# A minibinder on the helices and strands of a RelE/StbE toxin

The starting design is a 76-residue minibinder that lays its β-strands across a RelE/StbE family mRNA interferase toxin from Roseateles. Every structure here is computed, and every verdict on binding comes from a prediction about the interface, with nothing measured.

Target: MAIRWTRGALRNLQDLLAYIAADNPGRAVTFARELKDKIECLDEFPGLGHAGRMPGTRELVLHANYRVIYRTHAGTVQVLRIQHNAMRPR

Starting binder: VRVVRFEAGGDVYILVPGPDPNDAALFRAMPDDDPDLAEVREATVLSVRREDGELVVDFRDGDEIVRARIPLDRLR

Against the target's helices, binder Val3 rests on Leu17 and Ala18, Val16 on Ala28 and Val29, Phe27 on Ala32 and Lys36, and Ala29 on Leu10. The binder's fourth strand runs beside a target strand, with Ala38 hydrogen bonded to Trp5, backbone to backbone. Binder Asp32, Asp36 and Glu42 form salt bridges with target Arg4, Arg7 and Arg33, respectively. Each mutant is made from the best design so far and compared with it.

## The periphery and the helical face

The first mutant changes valine 1 to arginine and arginine 41 to glutamate, and predicted affinity rises. Neither old residue has a steady contact, whereas Arg1 grazes target Pro25 and Glu41 grazes target Lys36. A negative charge may suit this basic surface, though the mutations are not separated. Both are kept, despite the loss of binder Ala24's backbone hydrogen bond to target Arg33, which later reappears.

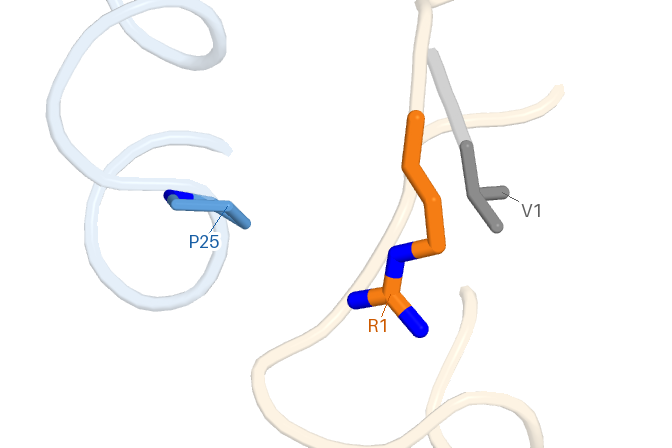
Valine 1 to arginine beside target Pro25, with the old side chain gray, the new one orange and target residues blue. In every panel, a dashed line is a polar contact in that particular model; the text counts only contacts that most of the models share.

Isoleucine 14 to leucine leaves predicted affinity about the same. Isoleucine only brushes target Leu10, Leu13 and Gln14, while leucine settles against the last two. The closer fit brings no clear gain, so isoleucine stays.

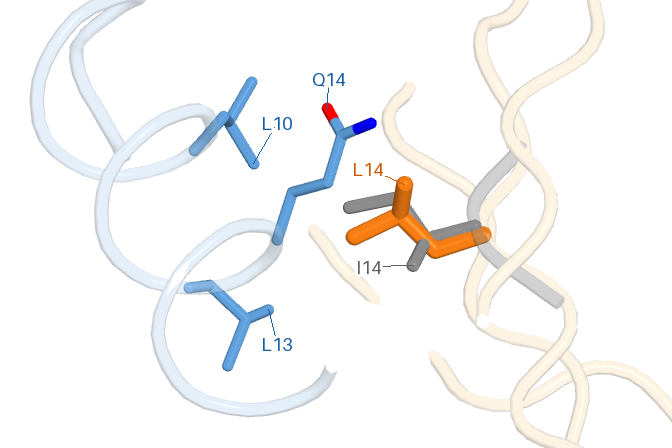
Isoleucine 14 to leucine, with target Leu10, Leu13 and Gln14.

Arginine 5 to lysine with aspartate 36 to glycine is predicted to destabilize the complex severely. Lys5 gives up the contact with target Gln14. Gly36 loses both the salt bridge and the backbone hydrogen bond to target Arg7, and neighboring Pro35 loses its bond too. Glycine removes charge and adds flexibility, a plausible cause, though lysine may contribute.

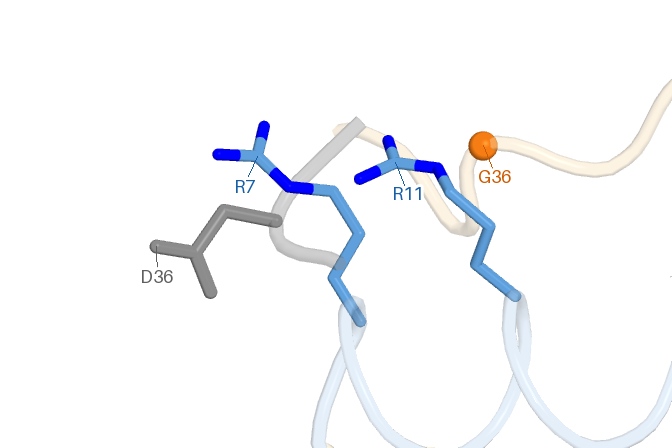
Aspartate 36 to glycine near target Arg7 and Arg11, with the old binder laid onto the new pose.

Returning arginine 1 to valine while changing alanine 29 to proline is strongly disfavored by the calculation. Val1 loses the light touch on target Pro25. Pro29 still meets target Leu10, but binder Asp36 loses its backbone bond to Arg7. Proline lacks an amide hydrogen and may distort the strand, although its effect is not isolated.

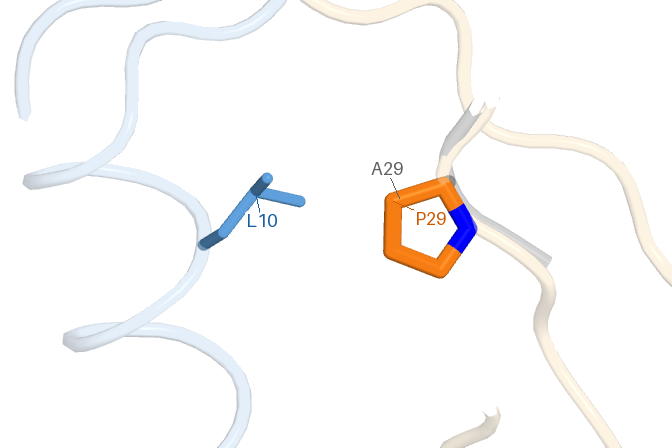
Alanine 29 to proline beside target Leu10.

With proline 17 to leucine and proline 31 to tyrosine, predicted affinity is higher. Position 17 remains marginal, brushing target Pro25 and Val29, but Tyr31 lies against target Arg7, where proline had no steady contact. Aromatic rings suit arginine's flat charged group, and removing prolines may also ease the strands. Binder Arg2 gains target Ala21 and Pro25, and Pro19 gains Pro25, while Asp32's salt bridge and Asp36's backbone bond drop out. Both mutations are carried forward.

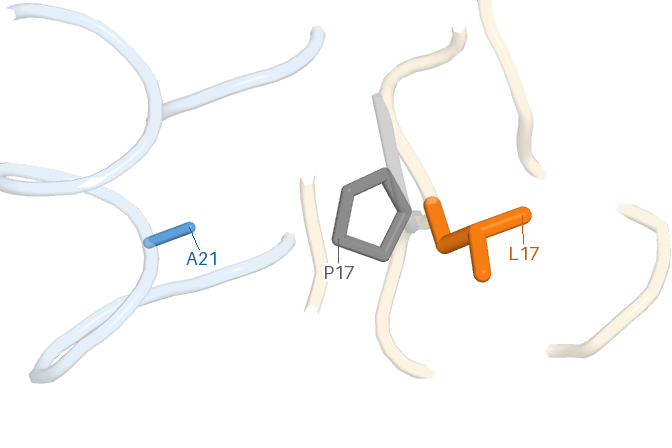
Proline 17 to leucine, with target Ala21.

## Around target Arg33 and Arg4

Alanine 25 to glutamine is predicted to be harmful. Alanine barely reaches target Val29 and Arg33, whereas glutamine presses on Arg33 and hydrogen bonds to its backbone. Binder Ala24 loses its own bond to Arg33, so the larger side chain may simply displace a better interaction.

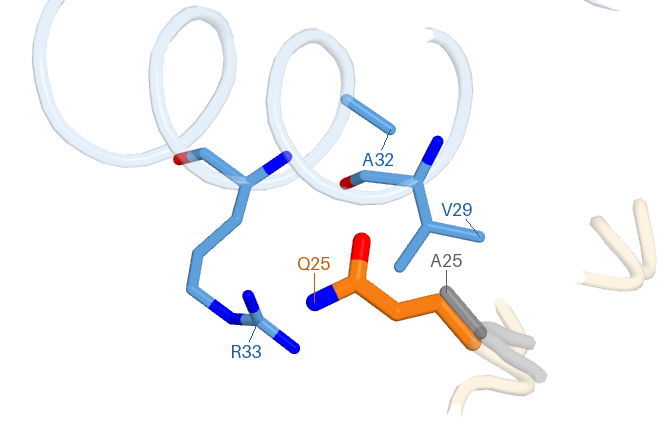
Alanine 25 to glutamine, with target Val29, Ala32 and Arg33.

Aspartate 23 to asparagine together with glutamate 39 to leucine is predicted to be harmless, and is not kept. Position 23 still skims target Val29, and position 39 still leans on target Arg4. Neither acid had a salt bridge, which may explain why their charges seem dispensable.

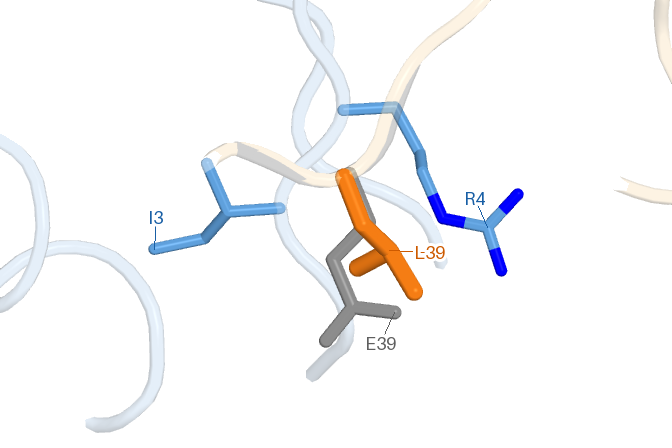
Glutamate 39 to leucine, with target Ile3 and Arg4.

Predicted affinity falls sharply for valine 16 to proline with alanine 24 to tyrosine. Val16 had covered target Ala28 and Val29, and Ala24 had bonded to Arg33, but the mutant cannot be placed reliably on the target. Either a proline within a strand or a bulky ring could be responsible.

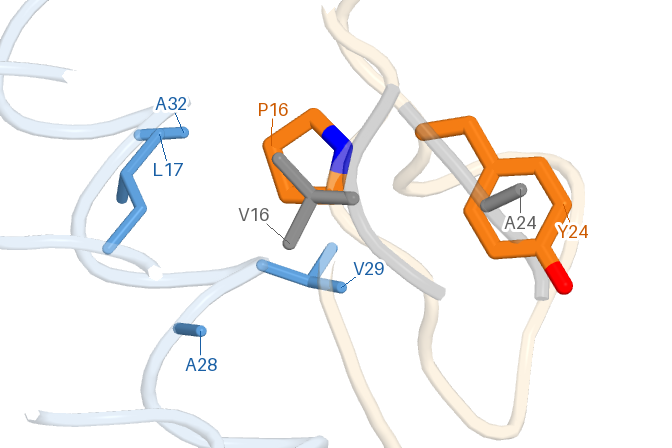
Valine 16 to proline and alanine 24 to tyrosine, with target Leu17, Ala28, Val29 and Ala32.

Valine 16 to serine, made alone, is also strongly disfavored by the calculation. Serine leaves target Ala28 and Val29 and turns up at Pro55 and the backbone of Arg53, while binder Arg2 and Pro19 lose helical contacts. This shift suggests that valine's greasy, strand-friendly side chain helps hold the binder in place.

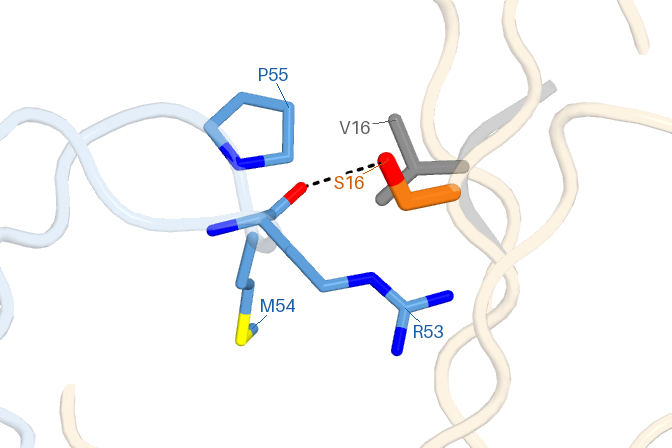
Valine 16 to serine near target Arg53, Met54 and Pro55, with the old binder laid onto the new pose.

Glutamate 39 to phenylalanine makes little difference to predicted affinity, and glutamate stays. The ring lies on target Arg4, as glutamate and leucine do, so this position appears indifferent to quite varied chemistry.

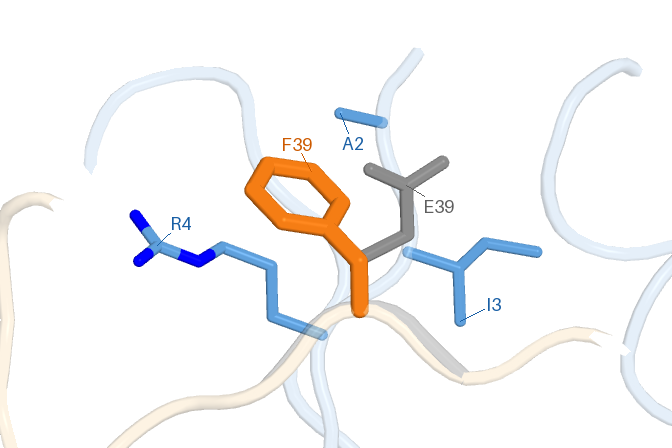
Glutamate 39 to phenylalanine, with target Ala2, Ile3 and Arg4.

## Target Leu10 and the binder's fourth strand

Alanine 29 to isoleucine is predicted to stabilize the complex. Both residues contact target Leu10, but isoleucine offers more nonpolar surface and its branched shape suits a strand, either of which could explain the gain. Binder Asp32 also recovers its salt bridge to target Arg4. This mutant becomes the best design so far.

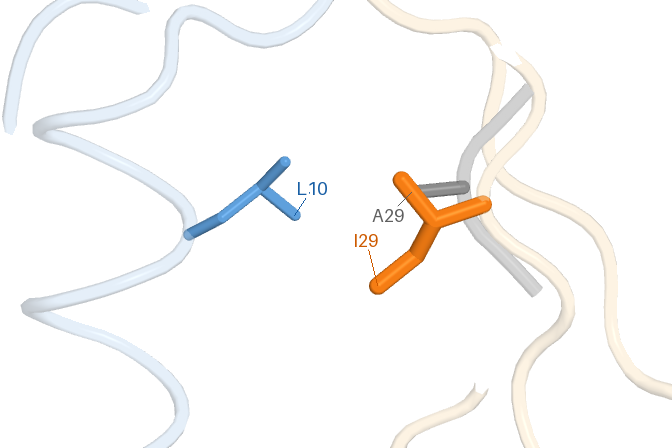
Alanine 29 to isoleucine against target Leu10.

Predicted affinity is lower with glutamate 41 to serine. Both side chains only graze target Lys36, but serine gives up any longer-range attraction to it. Elsewhere, contacts present in the best design so far disappear: binder Val16 with target Leu17, and binder Arg76 with target Asp15, including a salt bridge.

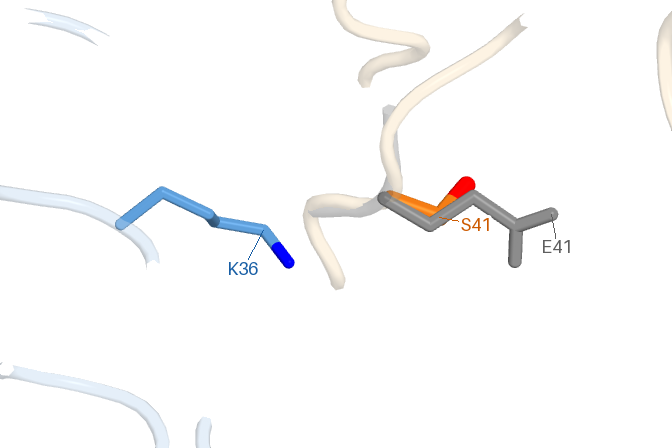
Glutamate 41 to serine near target Lys36.

Alanine 38 to valine plus glutamate 42 to lysine is predicted to be very harmful. Val38 keeps the backbone pairing with target Trp5 and adds packing against it. Lys42 abandons target Arg33 for Lys36 and a salt bridge with Asp37, while binder Asp23 takes up Arg33. Binder Tyr31 loses a hydrogen bond to target Arg7, and Asp36 its salt bridge. Charge reversal and crowding at Trp5 are both possible causes.

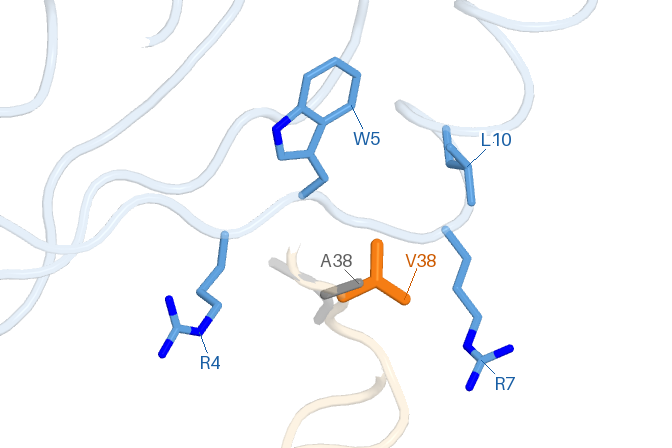
Alanine 38 to valine, with target Arg4, Trp5, Arg7 and Leu10.

Leucine 37 to phenylalanine with glutamate 42 to alanine makes predicted affinity fall steeply. Phe37 keeps leucine's partners, target Arg4, Thr6 and Gln78. Ala42 loses the packing and salt bridge with Arg33, and binder Asp36 again loses its bridge to Arg7. The recurring loss of Glu42 suggests that it matters, but it is never mutated alone.

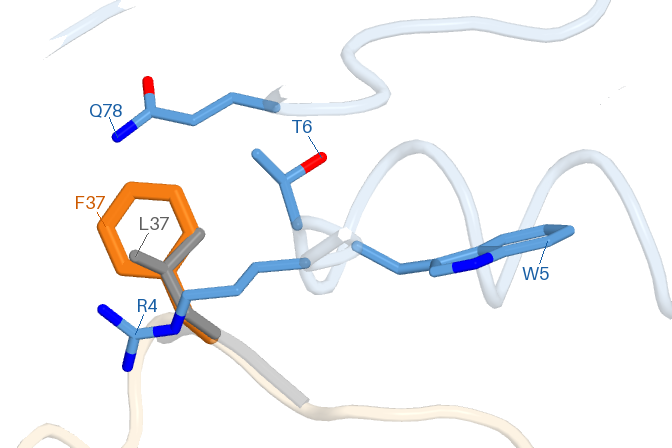
Leucine 37 to phenylalanine, with target Arg4, Trp5, Thr6 and Gln78.

## Side chains along the target's helices

The calculation disfavors phenylalanine 27 to tyrosine. The ring stays on target Ala32 and Lys36 and gains a hydrogen bond to the backbone of Arg33, yet binder Val16, Glu42 and Arg76 each lose packing. Accommodating the hydroxyl may nudge the binder out of position.

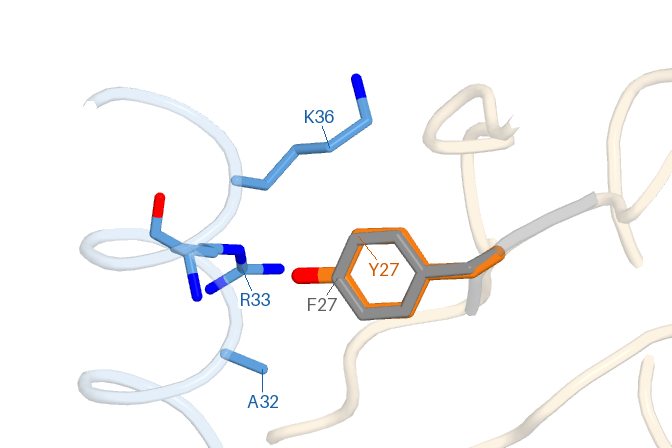
Phenylalanine 27 to tyrosine, with target Ala32, Arg33 and Lys36.

Isoleucine 14 to leucine, now paired with arginine 76 to glutamine, is predicted to destabilize the complex. Leu14 again meets target Leu13 and Gln14. Gln76 loses arginine's contacts with target Asp15 and Ala18, salt bridge included. Since Leu14 was neutral in an earlier design, the missing arginine is the likelier cause.

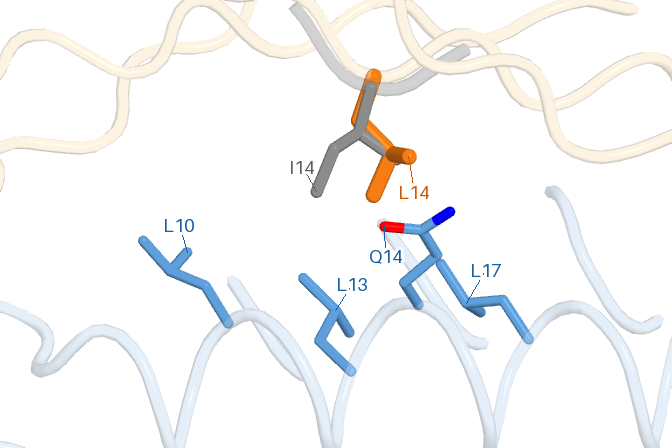
Isoleucine 14 to leucine, with target Leu10, Leu13, Gln14 and Leu17.

For alanine 24 to isoleucine with isoleucine 29 to leucine, predicted affinity falls. Ile24 retains the backbone bond to target Arg33, and Leu29 still touches target Leu10. Binder Tyr31 loses its hydrogen bond to Arg7, and Val16 and Arg76 lose packing, but the contacts do not show which mutation is responsible.

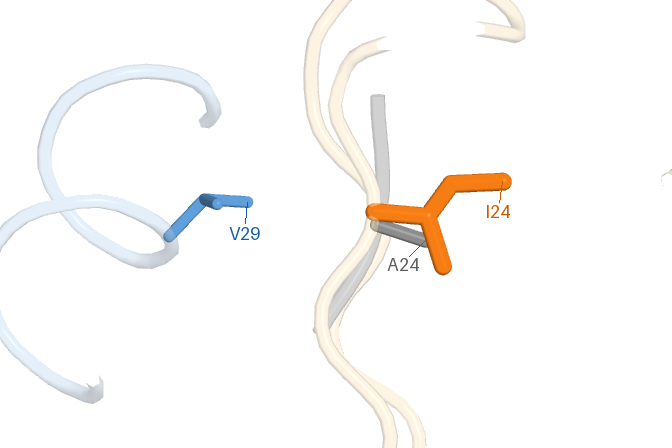
Alanine 24 to isoleucine near target Val29.

Valine 3 to alanine gives a much lower predicted affinity. Alanine still reaches target Leu17 and Ala18, but probably covers them less well and supports the strand poorly. Binder Arg2, Glu42 and Arg76 all lose packing, consistent with a wider loosening.

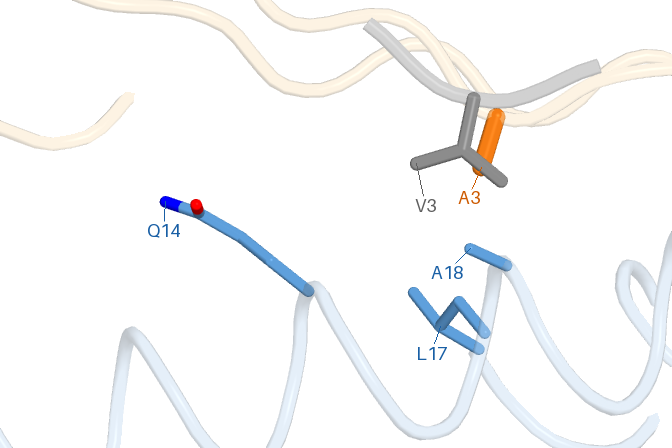
Valine 3 to alanine, with target Gln14, Leu17 and Ala18.

Alanine 24 to glycine combined with aspartate 32 to serine is predicted to destabilize the complex greatly. Gly24 keeps the backbone bond to target Arg33, but Ser32 barely reaches target Arg4, and that salt bridge is gone. An earlier mutant gained predicted affinity while losing the same bridge, so glycine's flexibility may share the blame.

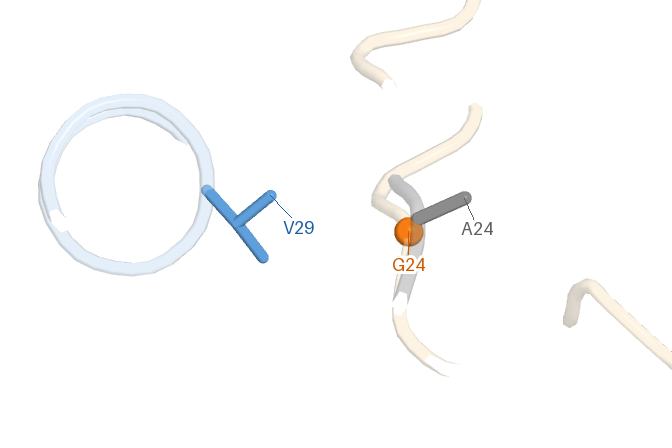
Alanine 24 to glycine near target Val29.

## The whole interface

The best design overall carries Arg1, Leu17, Ile29, Tyr31 and Glu41. Its predicted affinity is far higher than that of the start, and its interface is modelled with confidence.

Final binder: RRVVRFEAGGDVYILVLGPDPNDAALFRIMYDDDPDLAEVEEATVLSVRREDGELVVDFRDGDEIVRARIPLDRLR

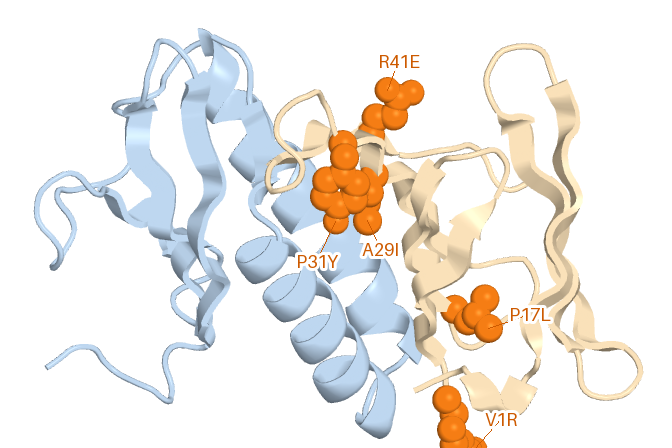
The final complex, with the target pale blue, the binder pale orange and side chains that differ from the start as orange spheres.

The predictions favor nonpolar side chains against this target's helices. Single mutations support valine at binder position 3 on target Leu17 and Ala18, valine at 16 on Leu17, Ala28 and Val29, phenylalanine at 27 on Ala32 and Lys36, and isoleucine at 29 on Leu10. They also favor a small residue at 25 and glutamate at 41, while position 39 is tolerant.

Evidence from paired mutations is less direct, but it favors matching the target's charges: binder Asp36 and Tyr31 at Arg7, Glu42 at Arg33, Arg76 at Asp15, and possibly Asp32 at Arg4. Binder Ala38 supplies the backbone pairing with target Trp5 alongside these contacts.

The calculations argue against shrinking the valines, removing these charges, or introducing proline into the contacting strands. Extra polar groups aimed at the backbone of target Arg33 are also disfavored, since at binder positions 25 and 27 the new hydrogen bond comes with lost contacts and lower predicted affinity.